The target was the toxin ParE4 from Brevundimonas.

Target sequence: MTRLRLSEDAEADLRLIFWQGLEMFGARQTETYISGLEDQLQQLLLFPDTGRLHTDIQPPVRVQPYGAHVIIYEHIDDIVAVLRIRSAREDWTASPLGSDWP

Starting nanobody, numbered sequentially along the chain: DVQLQESGGGSVQAGGSLTLSCTASGLLLVLYDFGWYRQAPGKERELIATINFFGTTNYKDSVQGRFIITRDNTGDNTKSTVTLQMNRLKPEDTAVYYCNTKIPGRRSGTWGQGTRVTVSS

Backbone model:
């Protein structure tokens, strides 16, 4: 049975996404966006290898687009470990795990 | 969906202590605020303590300094335990205590079924 784990960085990414969404779009649209993100995470728990594997990045990670973001994760054993949730408009391929600063 | 279960209620003499627990399960609990409410017989339900998703706490004046709300995410991001440590209890604290959780900005959230606390003189 596949379980979800969020890194500390992924938790911080989620909080920032939520806060920026509230500021830019208001509560209703932000709640809808977060609900869709939750649905995407459920889909990854059902089909953990759905995200494209990037072996050219060290360490290798899987990437699943969602809306304006990408979910950067690993599938190890029975765990989907979300490492980051980055903006799709960033150059995350250059530094997928590292925060250069916000 | 988030699911909540309260526990820890009971009877205690004035001056005593009780610990209430609220166990929550859900996928994105890291974004949720938690609050403890109580409803004394014949009174309206009142908010007494909150802990937001950043960990900031707030208390109603009547419980400040006696009650402590804490949150423990024991390594599983899909579960949280929110605890209300109640010290120096008074008969006036007699009530049914409810846990509530919600995403910030939402007017209403998910309620537990409540746990009864009785403080005898």
């Amino acid at each position: 049975m596949t379980r979800l784990r969020l890194s500390e960085d992924a938790e911080a990414d989620l909080r920032l996404i939520f806060w920026q969404g509230l500021e830019m779009f208001g509560a209703r649209q932000t709640e809808t966006y977060i609900s869709g993100l939750e649905d995407q995470l459920q889909q990854l728990l059902l089909f953990p290898d759905t995200g494209r594997l990037h072996t050219d990045i060290q360490p290798p990670v899987r990437v699943q687009p969602y809306g304006a973001h990408v979910i950067i994760y690993e599938h190890i054993d029975d765990i989907v470990a979300v490492l980051r949730i980055r903006s799709a408009r960033e150059d995350w391929t250059a530094s997928p795990l590292g925060s250069d600063w916000p | 969906d988030v699911q909540l279960q309260e526990s820890g209620g009971g009877s205690v003499q004035a001056g005593g202590s009780l610990t209430l627990s609220c166990t929550a399960s859900g996928l994105l609990l890291v974004l949720y605020d938690f609050g403890w409410y109580r409803q004394a017989p014949g009174k309206e339900r009142e908010l007494i303590a909150t802990i937001n998703f950043f960990g900031t706490t707030n208390y109603k004046d009547s419980v400040q300094g006696r009650f402590i709300i804490t949150r423990d995410n024991t390594g599983d991001n899909t579960k949280s335990t929110v605890t209300l440590q109640m010290n120096r209890l008074k008969p006036e604290d007699t009530a049914v205590y409810y846990c509530n959780t919600k995403i910030p900005g939402r007017r209403s959230g998910t309620w537990g079924q409540g746990t009864r606390v009785t403080v005898s003189s």

All structures and changes in binding described here were computed rather than measured.

According to the structural model, the first candidate, p.Gly105Tyr, left binding about the same. Gly105, in the binder's CDR3 loop, had made no steady contact, whereas the tyrosine rested against the target's Leu22 and Ala27. That added contact brought no clear benefit, and the starting sequence remained the working design.

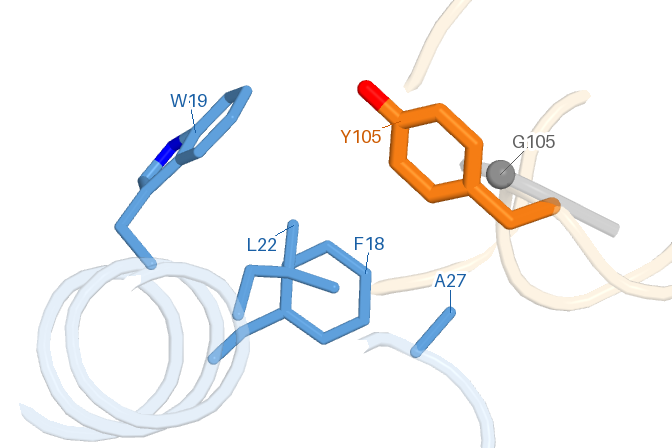
The p.Gly105Tyr swap, with the old side chain in gray, the new one in orange, and target residues Phe18, Trp19, Leu22 and Ala27 in blue. Each close-up shows one of several predicted models, with close polar atoms joined by dashes; a bond that most other predictions lack is treated as absent in the text.

The predicted affinity of p.Thr57Ile + p.Gly105Tyr + p.Gly109Glu came out ahead, and this became the working design. Here Tyr105 lay along the target's helix at Glu31, Ile34, Ser35 and Glu38, hydrogen bonding to Glu38 and, through the backbone, to Ser35. The binder's Arg106 also gained a salt bridge to Glu38. Positions 57 (CDR2) and 109 (CDR3) made no steady contact before or after. Since tyrosine alone had not helped, one or both may have acted indirectly, though the contacts did not show how.

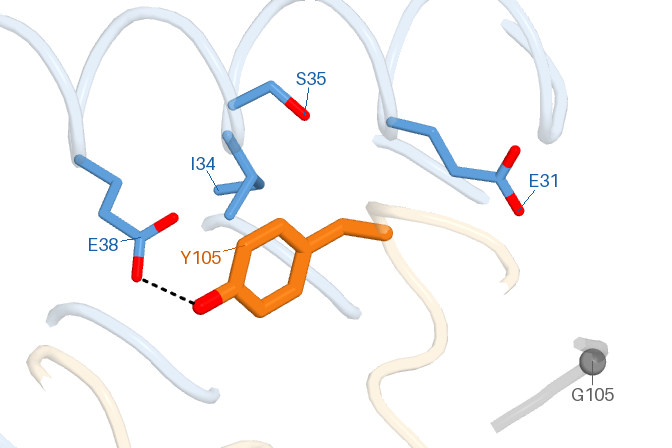
The p.Gly105Tyr swap beside target Glu31, Ile34, Ser35 and Glu38, with the old binder laid onto the new pose.

For p.Leu27Met + p.Tyr105Arg + p.Arg106Lys, the prediction was far worse than for the working design. In CDR1, Leu27 had touched the target's Leu4, Glu38 and Gln42; methionine kept only Glu38 while reaching Leu41 and Leu45. Arg105 gave up the tyrosine's site and merely grazed target Leu22. Lys106 kept the positive charge but lost arginine's salt bridges to target Glu38 and Asp39 and its hydrogen bond to the Ser35 backbone. No single swap could be blamed.

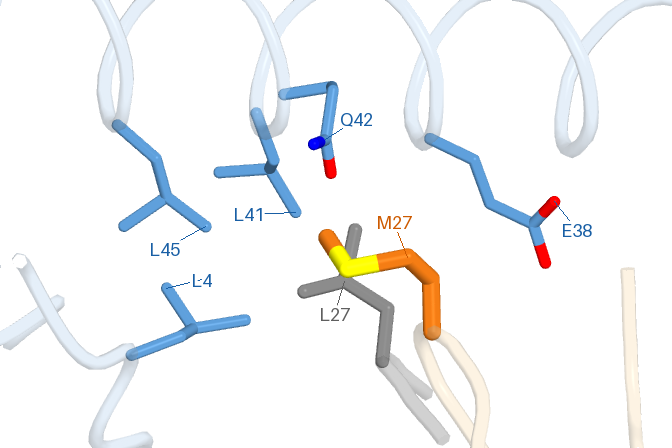
The p.Leu27Met swap with target Leu4, Glu38, Leu41, Gln42 and Leu45.

Introduced into the working design, p.Tyr105Asn sharply impaired predicted binding. Asparagine touched only the target's Ala27, abandoning the stretch from Glu31 to Glu38, and the binder's Arg106 lost its salt bridges to Glu38 and Asp39. A small polar side chain apparently could not replace the broad ring, which may also have helped position its neighbor.

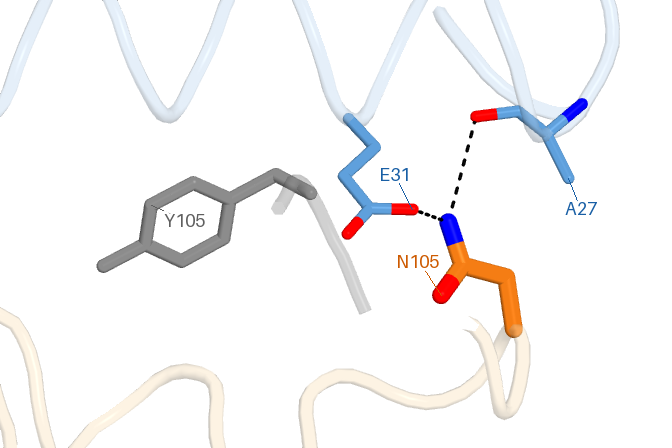
The p.Tyr105Asn swap near target Ala27 and Glu31, with the old binder laid onto the new pose.

Next came p.Leu27Phe, which improved binding in the model and was carried into the working design. Phenylalanine kept leucine's contacts with the target's Leu4, Glu38 and Gln42 and added Leu41 and Leu45. The larger, flat side chain probably covered this leucine-rich patch between strand and helix more fully. Elsewhere, the binder's Leu31 regained target Leu14, and Tyr105 reached target Phe18.

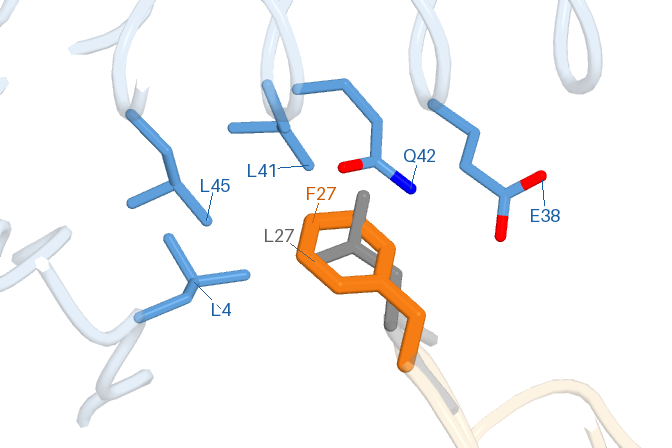
The p.Leu27Phe swap among target Leu4, Glu38, Leu41, Gln42 and Leu45.

Carrying p.Leu28Trp + p.Val30Leu + p.Pro104Tyr, the nanobody was expected to be a much weaker binder than the working design. In CDR1, Leu28 had sat against the target's Glu38 and Leu41, and Val30 against Glu11 and Arg15; in CDR3, Pro104 had met target Phe18. Every swap added bulk, so crowding was plausible, but the candidate could not be placed reliably enough to read its contacts.

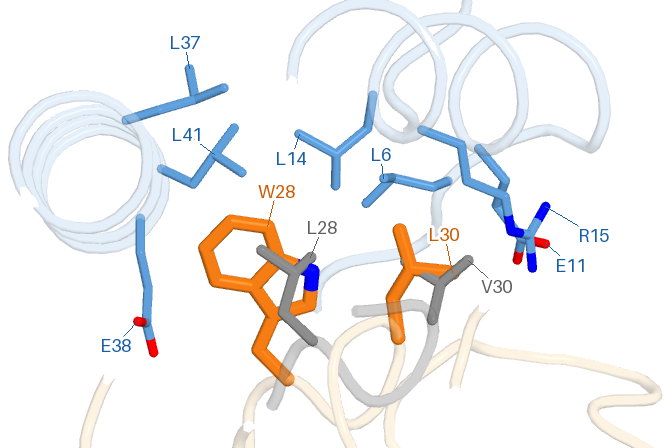
The p.Leu28Trp and p.Val30Leu swaps with target Leu6, Glu11, Leu14, Arg15, Leu37, Glu38 and Leu41.

The model indicated that p.Phe27Asn + p.Leu31Trp + p.Phe54Val greatly decreased binding. Asn27 made no steady contact with the patch that phenylalanine had covered. Leu31, in CDR1, had touched the target's Leu14, Arg15 and Phe18; tryptophan kept Leu14 but turned toward Glu38 and Leu41, which the binder's Leu28 lost. In CDR2, Val54 only brushed target Arg15, where phenylalanine had met both Arg15 and Trp19. Any of these losses could have mattered.

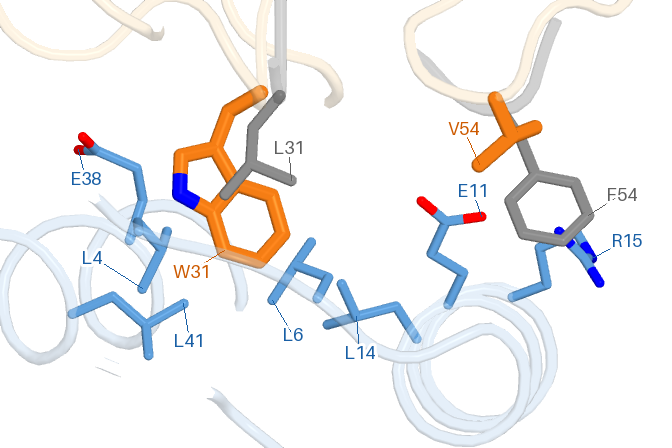
The p.Leu31Trp and p.Phe54Val swaps with target Leu4, Leu6, Glu11, Leu14, Arg15, Glu38 and Leu41, the old binder laid onto the new pose.

Set against the working design, p.Phe27Trp fell far behind in computed affinity. Tryptophan still touched the target's Leu4, Glu38, Gln42 and Leu45 but missed Leu41, and the binder's Tyr105 lost target Phe18. These modest changes hardly accounted for so large a drop, although the double ring may have been too bulky to settle as phenylalanine did.

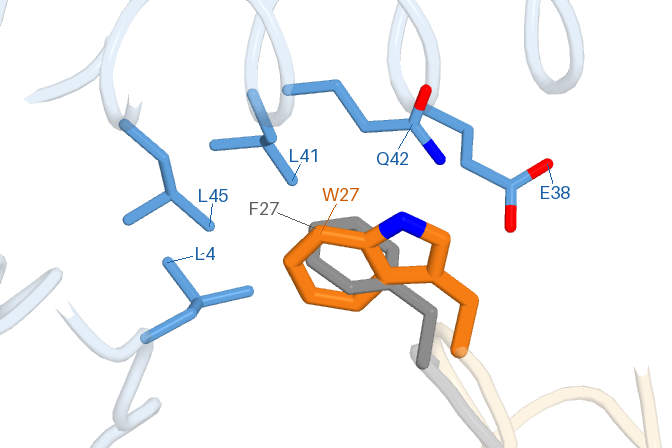
The p.Phe27Trp swap with target Leu4, Glu38, Leu41, Gln42 and Leu45.

The comparison for p.Phe27Leu + p.Asn58Glu + p.Pro104Ala returned a worse prediction. Restoring leucine gave up the target's Leu41 and Leu45, consistent with the earlier single swap. Position 58, in CDR2, made no steady contact either way, and Ala104 still touched target Phe18. However, the binder's Tyr105 lost its hydrogen bond to target Glu38, so position 27 need not have been the whole cause.

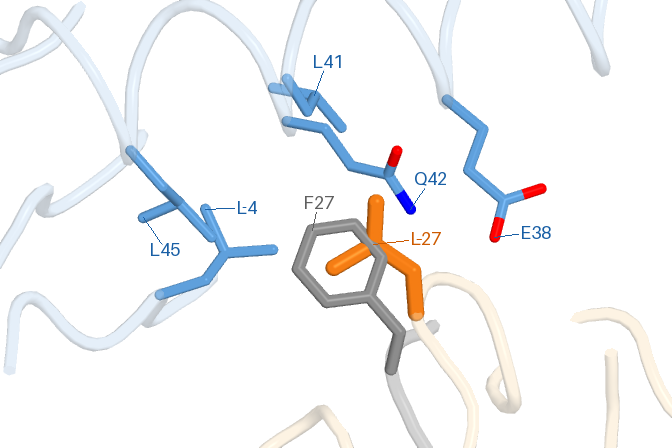
The p.Phe27Leu swap with target Leu4, Glu38, Leu41, Gln42 and Leu45.

Placed in the working design, p.Phe53Pro severely reduced modelled binding. This CDR2 phenylalanine had lain against the target's Arg15, Phe18 and Leu22, whereas proline scarcely reached Arg15. Salt bridges from the binder's Arg106 to target Asp39 and from Arg107 to target Glu31 also disappeared. Proline probably lacked the reach to cover this largely nonpolar surface, and its rigid backbone may have reshaped the loop.

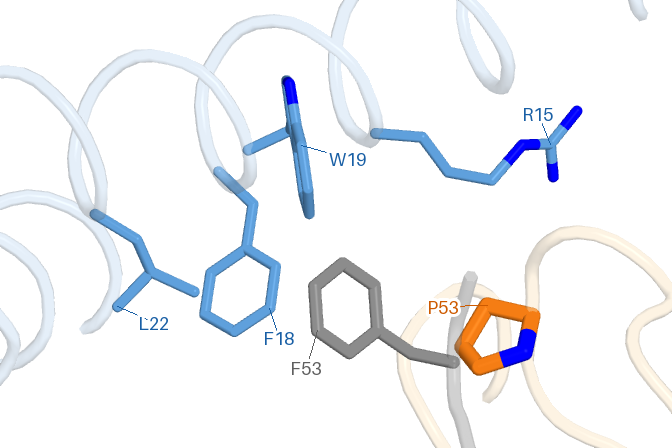
The p.Phe53Pro swap with target Arg15, Phe18, Trp19 and Leu22.

The combination p.Leu28Val + p.Phe54Trp + p.Tyr105Met worsened predicted binding considerably. The shorter Val28 kept the target's Glu38 but lost Leu41, while Trp54 retained Arg15 and Trp19 and added Leu16. Met105 left the tyrosine's site for target Leu22, and the binder's Arg106 traded its salt bridge with Glu38 for one with Glu31. Any benefit of the larger ring at 54 was hidden by the accompanying swaps.

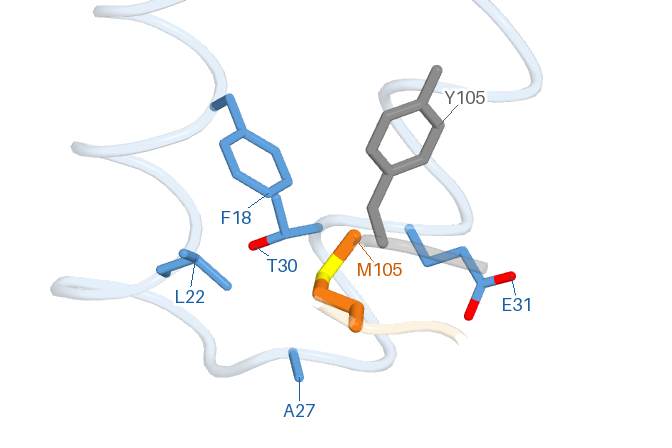
The p.Tyr105Met swap with target Phe18, Leu22, Ala27, Thr30 and Glu31, the old binder laid onto the new pose.

With p.Arg106Val, the nanobody was predicted to bind more weakly than the working design. Valine could form neither arginine's salt bridges to the target's Glu38 and Asp39 nor its side-chain hydrogen bonds. The pose shifted, placing Val106 against target Phe18, Ala27, Thr30 and Glu31, while the binder's Pro104 and Tyr105 lost Phe18. The new packing apparently did not repay the loss of a charged anchor.

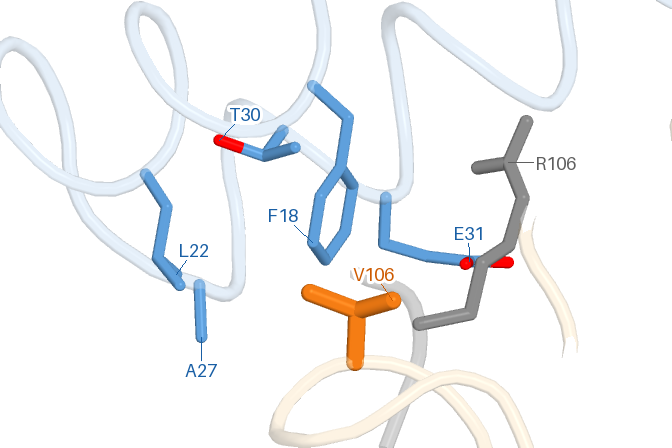
The p.Arg106Val swap with target Phe18, Leu22, Ala27, Thr30 and Glu31, the old binder laid onto the new pose.

In the structural model, p.Leu28Tyr + p.Val30Thr + p.Tyr32Leu decreased binding by a wide margin. Tyr28 lost the target's Leu41 and only skimmed Glu38, and the more polar Thr30 hardly met Glu11 and Arg15. Leu32 lost the tyrosine's faint contact with Glu38. The binder's Phe27 and Leu31 also shed contacts, suggesting that CDR1 as a whole sat less snugly.

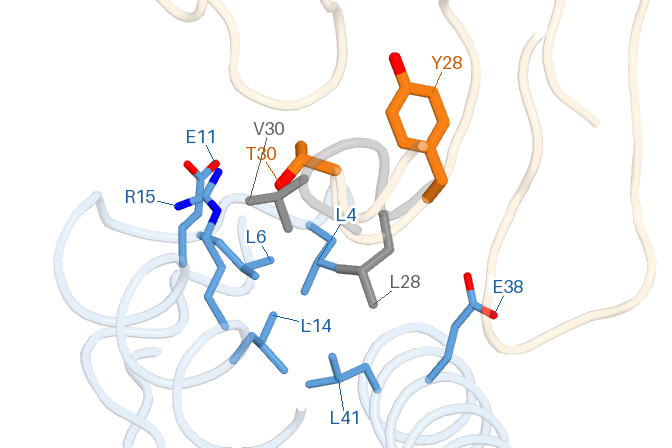
The p.Leu28Tyr and p.Val30Thr swaps with target Leu4, Leu6, Glu11, Leu14, Arg15, Glu38 and Leu41.

The expected affinity of p.Phe27Tyr + p.Tyr32Gln + p.Arg106Leu came out far behind the working design. Tyr27 lost the target's Leu4 and Leu41, perhaps because its hydroxyl suited that nonpolar patch poorly, and Gln32 made no steady contact. Like valine before it, Leu106 gave up the salt bridges and lay near target Phe18, Ala27 and Glu31 in a shifted pose. The binder's Asp1 also ended up near the like-charged target Glu38. These effects could not be separated.

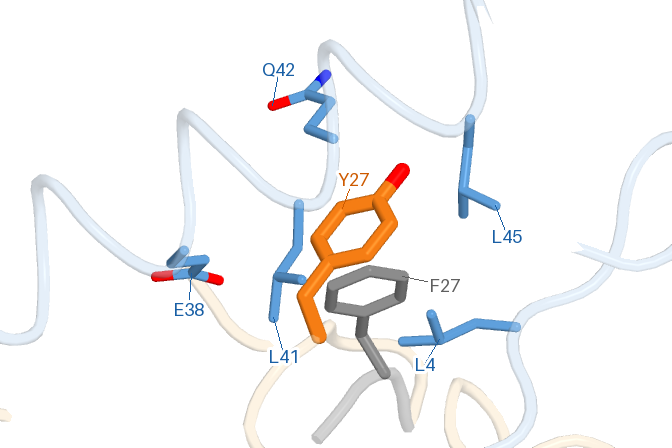
The p.Phe27Tyr swap with target Leu4, Glu38, Leu41, Gln42 and Leu45.

On its own, p.Tyr105Met was computed to be far worse than the working design. Methionine made only glancing contact with the target's Glu31, losing Phe18, Ile34, Ser35 and Glu38, and the binder's Arg106 again lost its salt bridge to Glu38. Together with the asparagine result, this suggested that neither a flexible hydrophobic chain nor a small polar group could replace a ring bearing a hydroxyl.

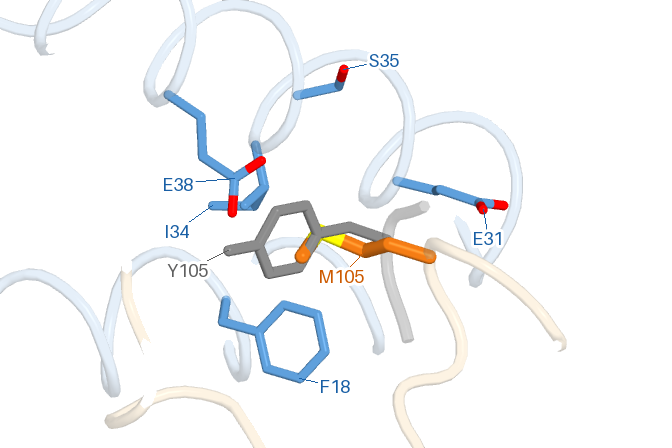
The p.Tyr105Met swap with target Phe18, Glu31, Ile34, Ser35 and Glu38.

Swapped into the working design, p.Phe53Val + p.Pro104Arg + p.Tyr105Met heavily impaired predicted binding. All three original residues had touched the target's Phe18. The model found no dependable arrangement for the complex, so the new contacts were unknown. Methionine at 105 had already been costly alone, leaving the effects of the other swaps unresolved.

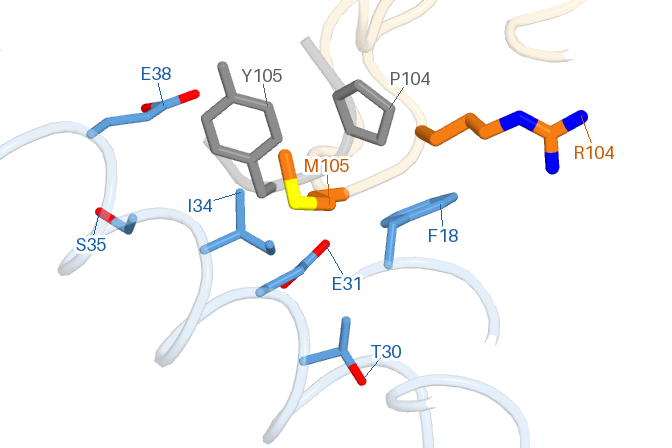
The p.Tyr105Met and p.Pro104Arg swaps with target Phe18, Thr30, Glu31, Ile34, Ser35 and Glu38.

Then came p.Leu31Ile, which greatly worsened modelled binding. Isoleucine kept the target's Leu14 but lost Arg15 and Phe18, and the binder's Tyr105 lost Ile34, Ser35 and its hydrogen bond to Glu38. Isoleucine is the same size as leucine but branches closer to the backbone, so shape probably mattered here beyond hydrophobicity.

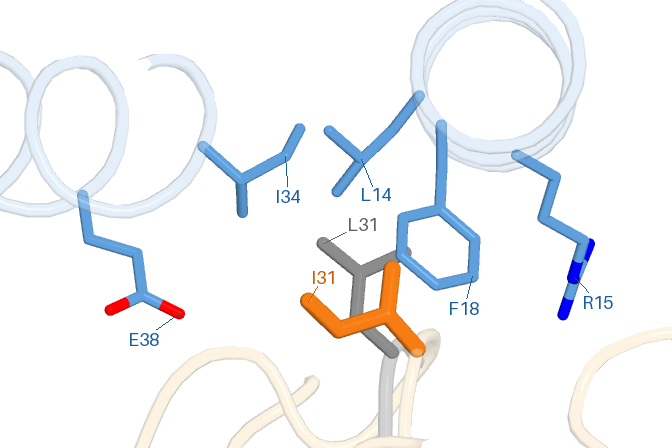
The p.Leu31Ile swap with target Leu14, Arg15, Phe18, Ile34 and Glu38.

The best design overall carried p.Leu27Phe + p.Thr57Ile + p.Gly105Tyr + p.Gly109Glu. It was predicted to bind far better than the starting nanobody, with moderate confidence in the modelled interface.

Final sequence: DVQLQESGGGSVQAGGSLTLSCTASGFLLVLYDFGWYRQAPGKERELIATINFFGTINYKDSVQGRFIITRDNTGDNTKSTVTLQMNRLKPEDTAVYYCNTKIPYRRSETWGQGTRVTVSS

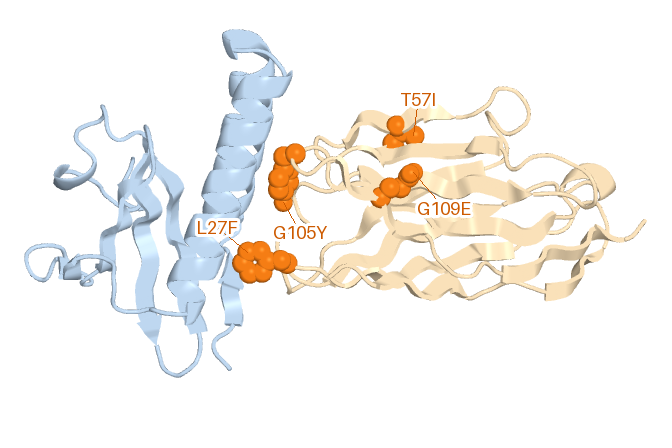
The whole final complex, with the target in pale blue, the binder in pale orange, and side chains that differ from the start as orange spheres.

The predictions favored a binder that laid well-fitted hydrophobic side chains along ParE4's helices and met their acidic residues with hydrogen bonds and positive charge. In CDR1, they favored phenylalanine at 27 for the target's Leu4, Leu41 and Leu45, and leucine at 31 for Leu14, Arg15 and Phe18. In CDR2, they favored Phe53 against target Arg15, Phe18 and Leu22. In CDR3, they favored Tyr105 along the helix from Glu31 to Glu38, and Arg106 paired with Glu38 and Asp39, with Arg107 bridging to Glu31. The tyrosine's gain appeared only alongside Ile57 and Glu109, so these were best kept together. The binder's Leu28, Val30, Phe54 and Pro104 supplied further packing, but were never changed alone.

The predictions argued against tryptophan or a return to leucine at 27, isoleucine at 31, proline at 53, asparagine or methionine at 105, and an uncharged hydrophobic residue at 106. Extra bulk or close chemical similarity was no guarantee of fit, and the swaps to avoid were often those that also pulled Tyr105 or Arg106 away from the target's Glu38.